User: The target is a thioesterase domain-containing protein, with this sequence: MSDSFLTILPQLAAGAAHTGALGFAFDGLHDGEPRIRVPWREDLVGDPDSGVFAGGLVTTLLDHIGGLAVWTALDAYQPIATVDLRVDYMRAARPHRDLLAQGVCYRMTHTIAFVRAWAFEDDPSDPVAAAQSAYIFNPSRERLAGEAA
The starting design is a minibinder: GELEEFYEIMMEMLEFFEEILEKLIEKFEEKGKTDSPVYYFLKFLLSQVEMIRDVLEELYDGGDDDDLEMLLAKVFRFIARHFGHLLAYLFHQ

Predicted starting complex, target first:
């Protein structure tokens, strides 16, 4: 992994303007795969009496970790777009706990990247939710690389 | 053939979707609501649509029928997912 990409990972994990208020923080690479942490906050809870994260937050997190996994596999930032996101919700998140996500880009074509991701508090083998997703990236990467050379 | 017809239909639907997004964005800009999370989401979604169109055109022109067919199917679901949300914004504005 290039040093220039490692430097921008925390910023990429934090997200864009439309997600910036959610508090996504880079939580390192685990066996080369990225993690994001969402510190627990009362304003991110669906039911304030329960202390449990809203389902929409979990979906947004799984989409964003998937994008980060694609950038990690590319070893660079470039624009990408989500074209498929299928989420299995297995249980409610535990109350008053940070939420983690990990994503793995497991296959790429010329223009489409496929990701598996999990949201969990501690153990990725006990997830709150899991996703299978697809992202497109620049099909002219070869031309851009040729221009740089 | 059937792939070419599907491609043309999806490109027309994406153009329509893009026009709706542009109109909604213009309304937020006219009202000075450019610090809104909704405004940022609309801008983000427009950039996504533009990228999808560019990739579809490249795949079509390049003759990459396998990736084109796969992406067209996903684009149909993408449009369907967001269409109801855009109609609600349009009627509210």
């Amino acid at each position: 992994m290039s040093d220039s990409f490692l430097t921008i990972l925390p910023q990429l994990a934090a997200g864009a303007a439309h997600t910036g208020a959610l508090g996504f923080a880079f939580d390192g690479l685990h066996d080369g795969e990225p993690r994001i942490r969402v510190p627990w906050r009362e304003d991110l809870v669906g039911d304030p009496d329960s202390g449990v994260f809203a389902g929409g937050l979990v979906t947004t997190l799984l989409d964003h970790i998937g994008g980060l996994a694609v950038w990690t596999a590319l070893d660079a930032y470039q624009p990408i777009a989500t074209v498929d996101l299928r989420v299995d919700y297995m249980r409610a998140a535990r109350p008053h706990r940070d939420l983690l996500a990990q994503g793995v880009c497991y296959r790429m074509t010329h223009t489409i990247a496929f990701v598996r991701a999990w949201a969990f508090e501690d153990d990725p083998s006990d997830p709150v939710a899991a996703a299978q997703s697809a992202y497109i990236f620049n099909p002219s990467r070869e031309r851009l690389a040729g221009e740089a050379a | 053939g059937e792939l070419e017809e599907f491609y043309e239909i999806m490109m027309e639907m994406l153009e329509f979707f893009e026009e709706i997004l542009e109109k909604l964005i213009e309304k937020f800009e006219e009202k000075g609501k450019t610090d809104s999370p909704v405004y940022y989401f609309l801008k983000f979604l427009l950039s996504q649509v533009e990228m999808i169109r560019d990739v579809l055109e490249e795949l079509y022109d390049g003759g990459d029928d396998d990736d084109l067919e796969m992406l067209l199917a996903k684009v149909f679901r993408f449009i369907a997912r967001h269409f109801g949300h855009l109609l609600a914004y349009l009627f509210h504005q």
The structures and the outcomes discussed here are all computed predictions, and no assay stands behind them. The first change is L71->V, in the binder's third helix. What does L71 touch, and does the shorter side chain matter?

Model: L71 lies against the target's V83 and I136. Replacing it makes almost no difference to the predicted ranking, so the starting design remains the best design so far. V71 still rests on I136 but no longer reaches V83. Both side chains are hydrophobic, which may be why the swap is tolerated.

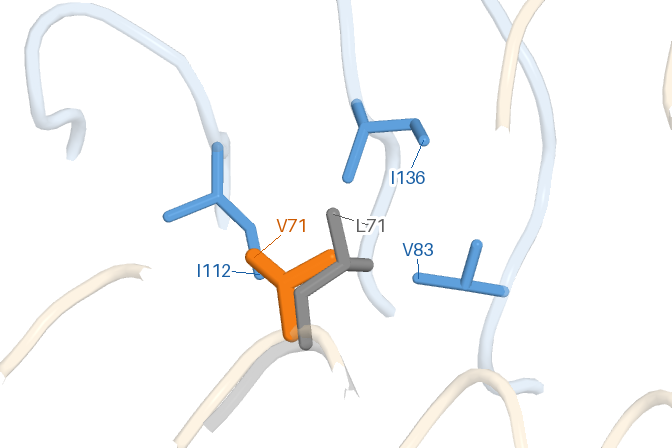
L71->V in close-up, with the old side chain in gray, the new one in orange and the target's V83, I112 and I136 in blue. The close-ups each come from a single predicted structure, whose polar contacts are dashed; the description keeps to bonds found in a majority of the models.

User: The next round goes back to L71 and tries F44->T, in the second helix. F44 sits on the target's H18. What happens when that aromatic ring is replaced by a small polar side chain?

Model: Again the calculation sees no real difference, and F44 stays. T44 only grazes H18, and elsewhere the binder's D67 loses a hydrogen bond to the target's T109. Despite those losses the ranking holds, which suggests that the F44 contact contributes little.

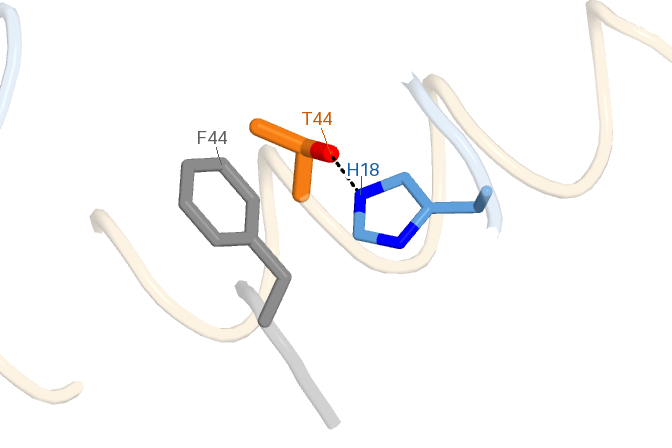
F44->T beside the target's H18.

User: Now two changes together near the end of the second helix: E58->Q/L59->Y. What are the original residues doing there?

Model: E58 packs against the target's P139 and forms a salt bridge with R143, while L59 covers T111. The pair is disfavored by the calculation, so neither change is kept. The variant has no reliably predicted placement on the target, so its new contacts can't be read. Q58 has no charge to offer R143, which may be part of the loss, but the two changes aren't separated.

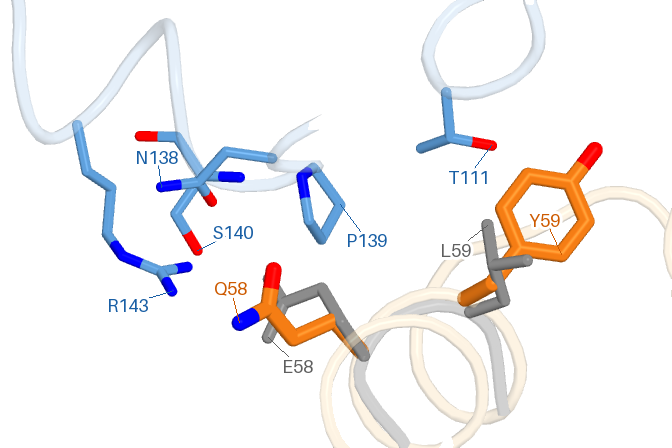
E58->Q/L59->Y, with the variant laid onto the earlier design's pose, near the target's T111, N138, P139, S140 and R143.

User: Next is M70->I, early in the third helix. M70 packs on the target's I112. Does a branched side chain do the same job?

Model: It does it better, by this prediction: the variant ranks higher and becomes the best design so far, carrying I70 forward. I70 keeps the contact with I112. Nearby, D67 gains a hydrogen bond to the backbone of the target's T111, while V55 moves off T111. A likely reason is that the compact, branched isoleucine suits this hydrophobic spot better than the longer, more flexible methionine.

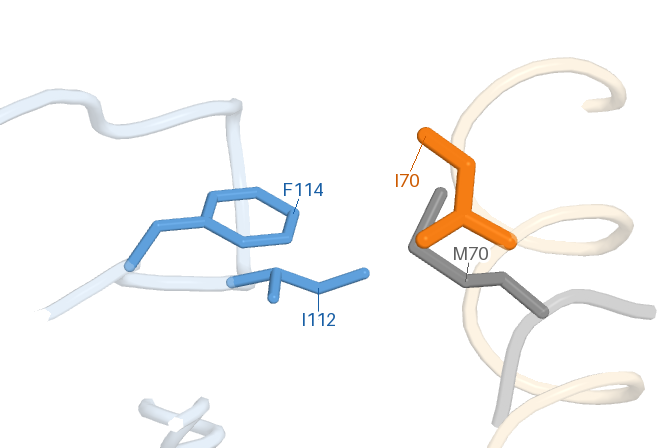
M70->I facing the target's I112 and F114.

User: Then what if that same position is cut down, I70->A?

Model: I70 is the residue resting on I112, and alanine keeps very little of its side chain. This is a poorer predicted binder, and I70 stays. The model doesn't settle on a dependable arrangement for the variant, so there are no new contacts to describe. The simplest inference is that alanine is too small to fill the space by I112.

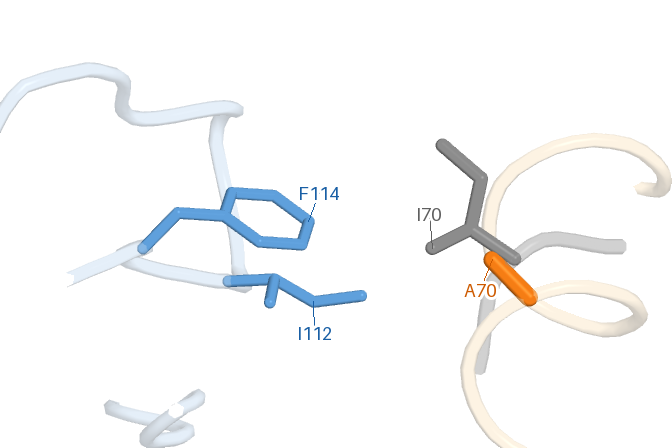
I70->A near the target's I112 and F114.

User: The next round makes four changes at once: I52->P/D54->E/E58->R/K74->E. What is at stake at each position?

Model: I52 packs on the target's V83 and I136. D54 pairs with R141, and E58 hydrogen-bonds to N138 and S140. In the third helix, K74 lies over V83, F114 and A134 and forms a salt bridge with D84.

The predicted effect is strongly negative, and all four changes are dropped. No trustworthy placement comes out for this variant either. Two of the changes look risky on general grounds: proline tends to break a helix, and E74 would put a negative charge where K74 had met the negative D84. The round can't say how much each contributes.

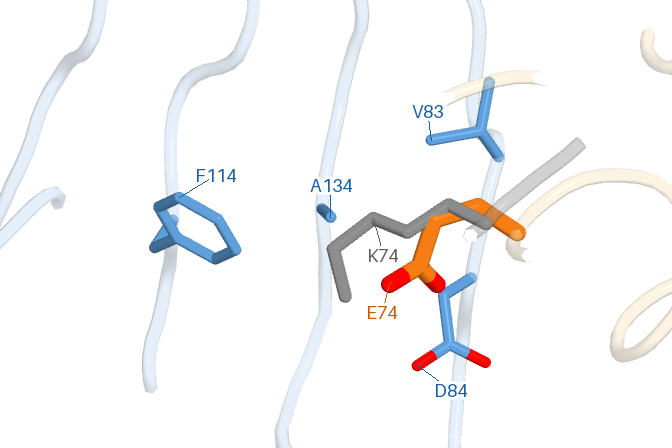
K74->E near the target's V83, D84, F114 and A134.

User: Another set of four: S47->T/E58->D/D67->Y/L71->I. D67 has several hydrogen bonds, doesn't it?

Model: Yes, to the side chains of the target's T109 and T111 and to the backbone of H110 and T111. E58 bonds to N138 and S140, L71 packs on V83 and I136, and S47 touches nothing steadily.

Together the changes rank lower, so the best design so far is unchanged. The binder shifts on the target. Y67 now packs on T109 and I112 without those hydrogen bonds, D58 pairs with R141, T47 meets H18, and I71 touches I112 and I136 but not V83. Losing the hydrogen bonds of D67 is a plausible cause, though not an isolated one.

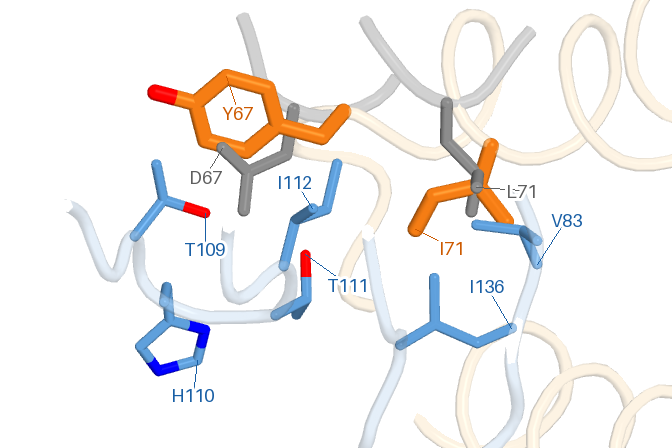
D67->Y/L71->I near the target's V83, T109, H110, T111, I112 and I136.

User: F83->L is next, further along the third helix. Does F83 touch the target at all?

Model: Not steadily, and neither does L83. Even so, the variant is favored by the calculation, and L83 is carried forward. The contacts don't explain the gain. An effect within the binder itself is possible, but nothing here shows one.

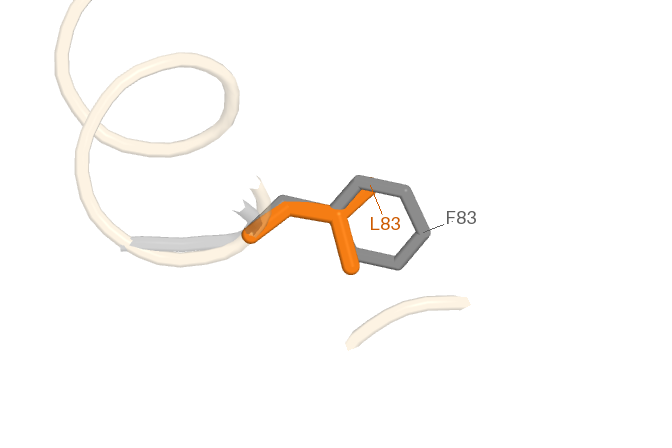
F83->L, with the old binder laid onto the new pose and no target residue close enough to be drawn.

User: Now Y40->H/L59->E, at opposite ends of the second helix. Y40 packs on the target's H18 and L59 on T111. Could a charge at 59 find a partner?

Model: It finds one, yet the double change is a poorer predicted binder and is not kept. E59 forms a salt bridge with R143, hydrogen-bonds to H110 and still touches T111, while H40 rests on A17 and H18. But the binder shifts: I52 leaves V83, V55 leaves I136, and D67 loses its hydrogen bond to T109. The new polar contacts may not repay what is lost, and the round doesn't show which change is responsible.

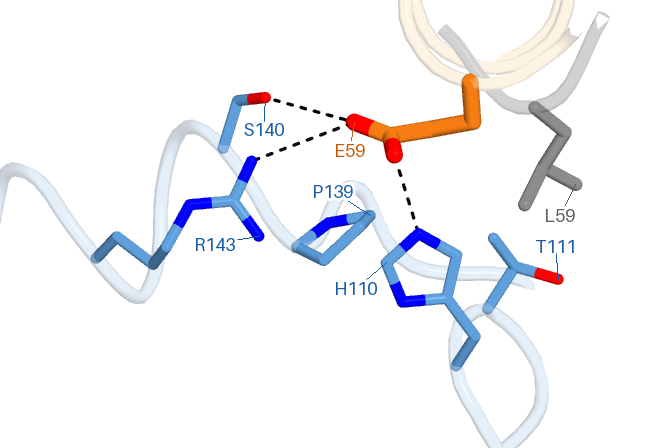
L59->E, with the old binder laid onto the new pose, near the target's H110, T111, P139, S140 and R143.

User: Four more together: F41->Y/F44->L/Q48->N/K74->L. K74 has that salt bridge with D84, so what happens when a leucine replaces it?

Model: K74 also packs on V83, F114 and A134. Of the others, F41 brushes H18, F44 packs on it, and Q48 sits on A81.

The set ranks higher, and all four changes go into the best design so far. L74 packs on V83, D84, I112 and A134, N48 stays on A81, and Y41 and L44 have no steady contact with the target. Leucine may suit the largely hydrophobic surroundings of position 74 well enough to offset the lost charge pair, but the gain belongs to the set as a whole.

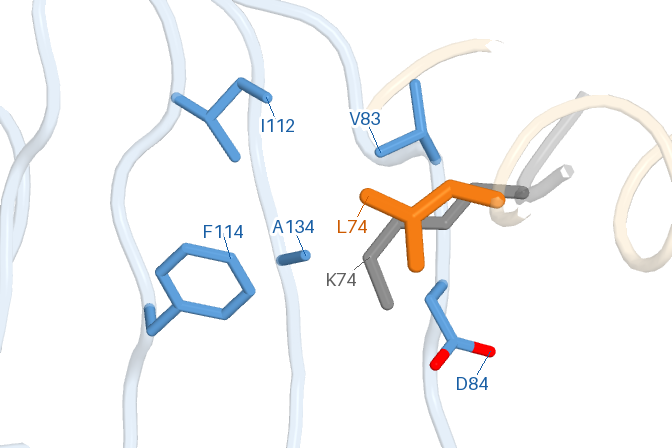
K74->L among the target's V83, D84, I112, F114 and A134.

User: Next, M51->V/R77->Y. M51 seems to be central to the second helix's contacts.

Model: It reaches the target's P79, I80, A81, I136 and F137, and R77, in the third helix, forms a salt bridge with D84. The predicted effect of changing both is large and negative, so M51 and R77 stay. V51 still touches P79, I80 and A81 but loses I136 and F137, and Y77 has no steady contact. The shorter side chain at 51 probably leaves part of the hydrophobic surface uncovered, although the loss of R77's charge could also count.

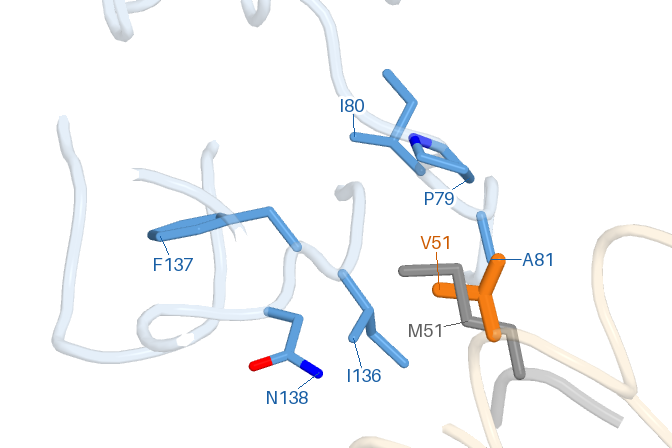
M51->V near the target's P79, I80, A81, I136, F137 and N138.

User: The next pair is F17->M/S47->Y. Neither F17, in the first helix, nor S47, in the second, has a steady contact with the target. Can changing them do anything?

Model: By this calculation, yes: the variant is a better predicted binder, and both changes are carried forward. Y47 packs on the target's A81, and its side chain hydrogen-bonds to the backbone of I80. M17 still touches nothing on the target. The new contacts make Y47 the likelier source of the gain, but the pair was not split.

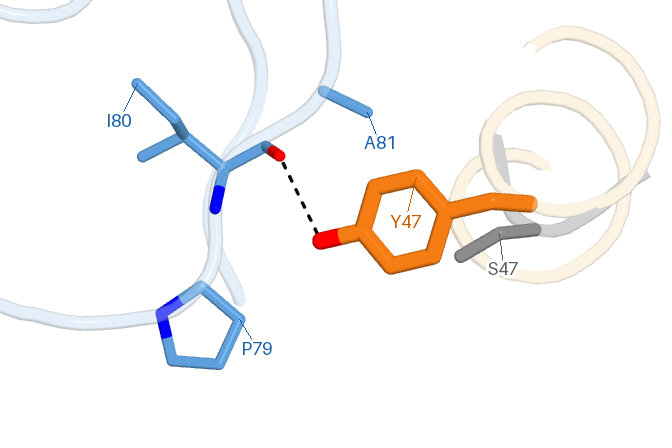
S47->Y near the target's P79, I80 and A81.

User: R77->E now comes alone. R77 pairs with D84 but also sits near another positive residue, the target's R86. Which way does reversing the charge go?

Model: Neither way, to any real extent: the two versions rank about level, and R77 is retained. E77 makes no steady contact, but the binder's R81 takes up a salt bridge with D84. That replacement may be why the loss costs so little.

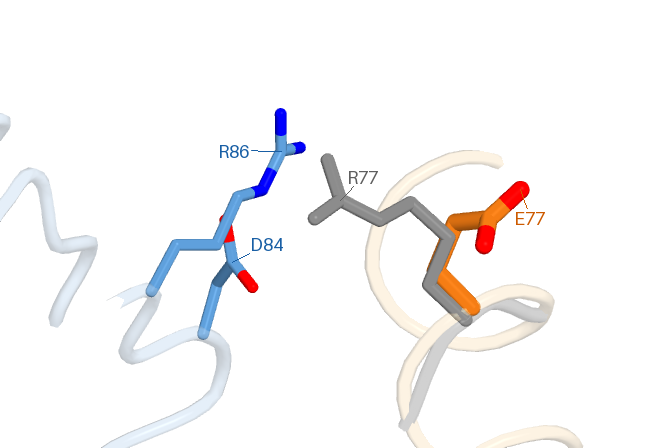
R77->E near the target's D84 and R86.

User: What about A73->K, also in the third helix?

Model: A73 has no steady contact with the target, and nor does K73. The predicted ranking barely moves, and A73 stays. With neither side chain engaged, a flat result is unsurprising.

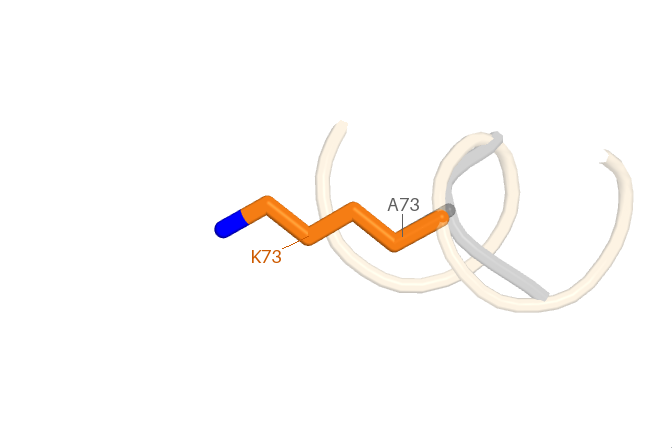
A73->K, with no target residue close enough to be drawn.

User: Then I52->M. I52 packs on V83 and I136, so is the branched shape needed here, as it seems to be at 70?

Model: Apparently not. The change is neither favored nor disfavored, and I52 is kept. M52 packs on the same two residues, V83 and I136, though M51 loses its contacts with P79 and I80. Two hydrophobic side chains of similar size seem interchangeable here.

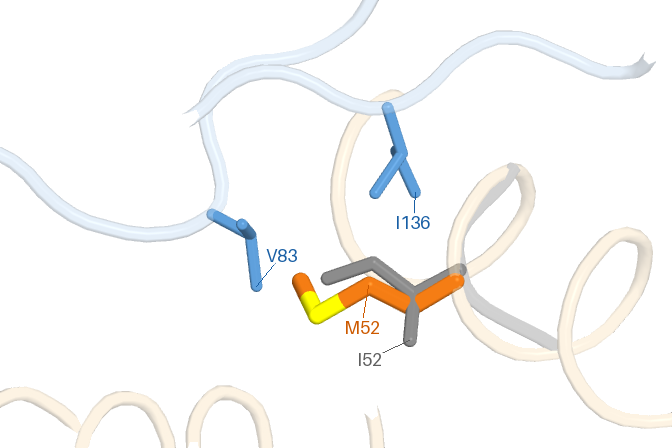
I52->M beside the target's V83 and I136.

User: E58->N is next. By now E58 only packs on the target's P139. Does a smaller, uncharged side chain cost anything?

Model: Very little, it seems: the ranking is about even, and E58 remains. N58 gives up P139 and forms a hydrogen bond to N138 instead. One modest contact replaces another, which fits the flat result.

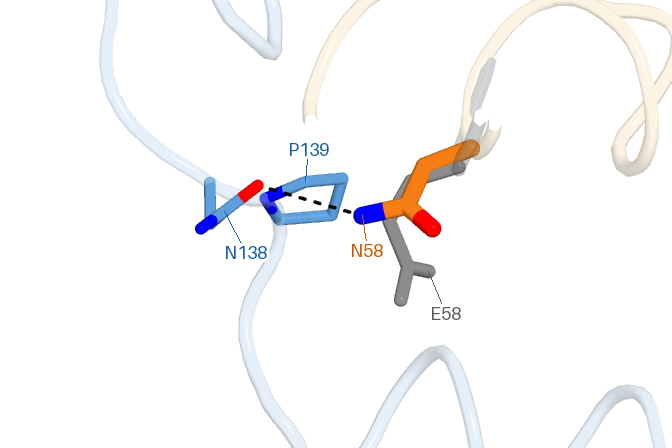
E58->N near the target's N138 and P139.

User: And N48->R, in the second helix? N48 packs on A81.

Model: This one ranks higher, and R48 joins the best design so far. R48 keeps A81, adds contact and a hydrogen bond with T82, and forms a salt bridge with D63. The likely reason is charge: arginine can pair with the negative D63, which neither the original glutamine nor asparagine could do.

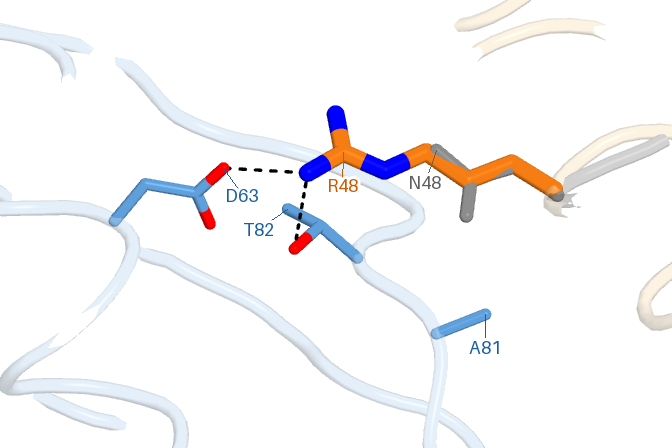
N48->R near the target's D63, A81 and T82.

User: Where does that leave the design?

Model: The N48->R variant is the best overall, and it ranks far above the starting design. It carries F17->M, F41->Y, F44->L, S47->Y, Q48->R, M70->I, K74->L and F83->L. The predicted interface is a confident one, but whether the protein really binds is unknown.
The sequence is: GELEEFYEIMMEMLEFMEEILEKLIEKFEEKGKTDSPVYYYLKLLLYRVEMIRDVLEELYDGGDDDDLEILLALVFRFIARHLGHLLAYLFHQ

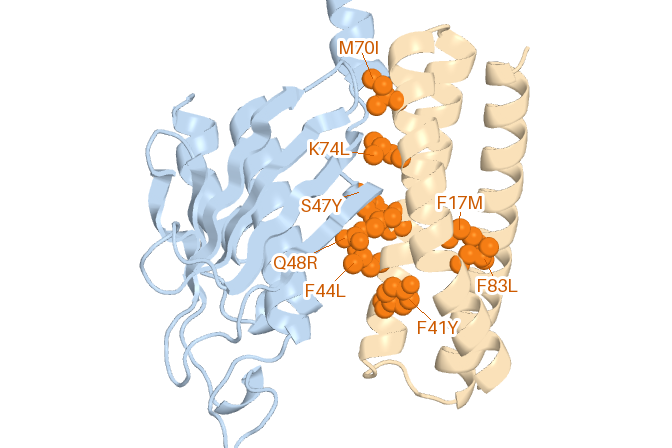
The whole final complex, with the target in pale blue, the binder in pale orange and the side chains that differ from the start as orange spheres.

User: So what does this target want from a binder?

Model: The predictions favor a hydrophobic core built from two helices. M51, I52 and V55 in the second helix, with I70, L71 and L74 in the third, cover the target's I80, V83, I112, A134 and I136. Position 70 is the clearest case: isoleucine beats methionine, and alanine is too little. Positions 52 and 71 are more forgiving, since I52->M and L71->V each change almost nothing. M51 is probably best left long, but its shortening was only tried alongside R77->Y. At 74, leucine came in with a favored set and glutamate with a strongly disfavored one, so a hydrophobic side chain looks the safer choice.

Around that core, polar groups help where they have a partner. R48 opposite D63 is the best-supported example, because that change was made alone. Y47, reaching the backbone of I80, is promising but arrived with F17->M. D67 is worth keeping for its hydrogen bonds to the 109-111 loop, though its replacement was tested only in a group.

What to avoid is a small side chain at 70 and, with less certainty, proline within the second helix, negative charge at 74 facing D84, and polar or bulkier replacements for L59, which appeared only in disfavored pairs. A new charge pair is no guarantee either: E59 found R143, and that variant still ranked lower. Finally, F83->L is a reminder that a change can help the prediction without touching the target, for reasons the contacts don't reveal.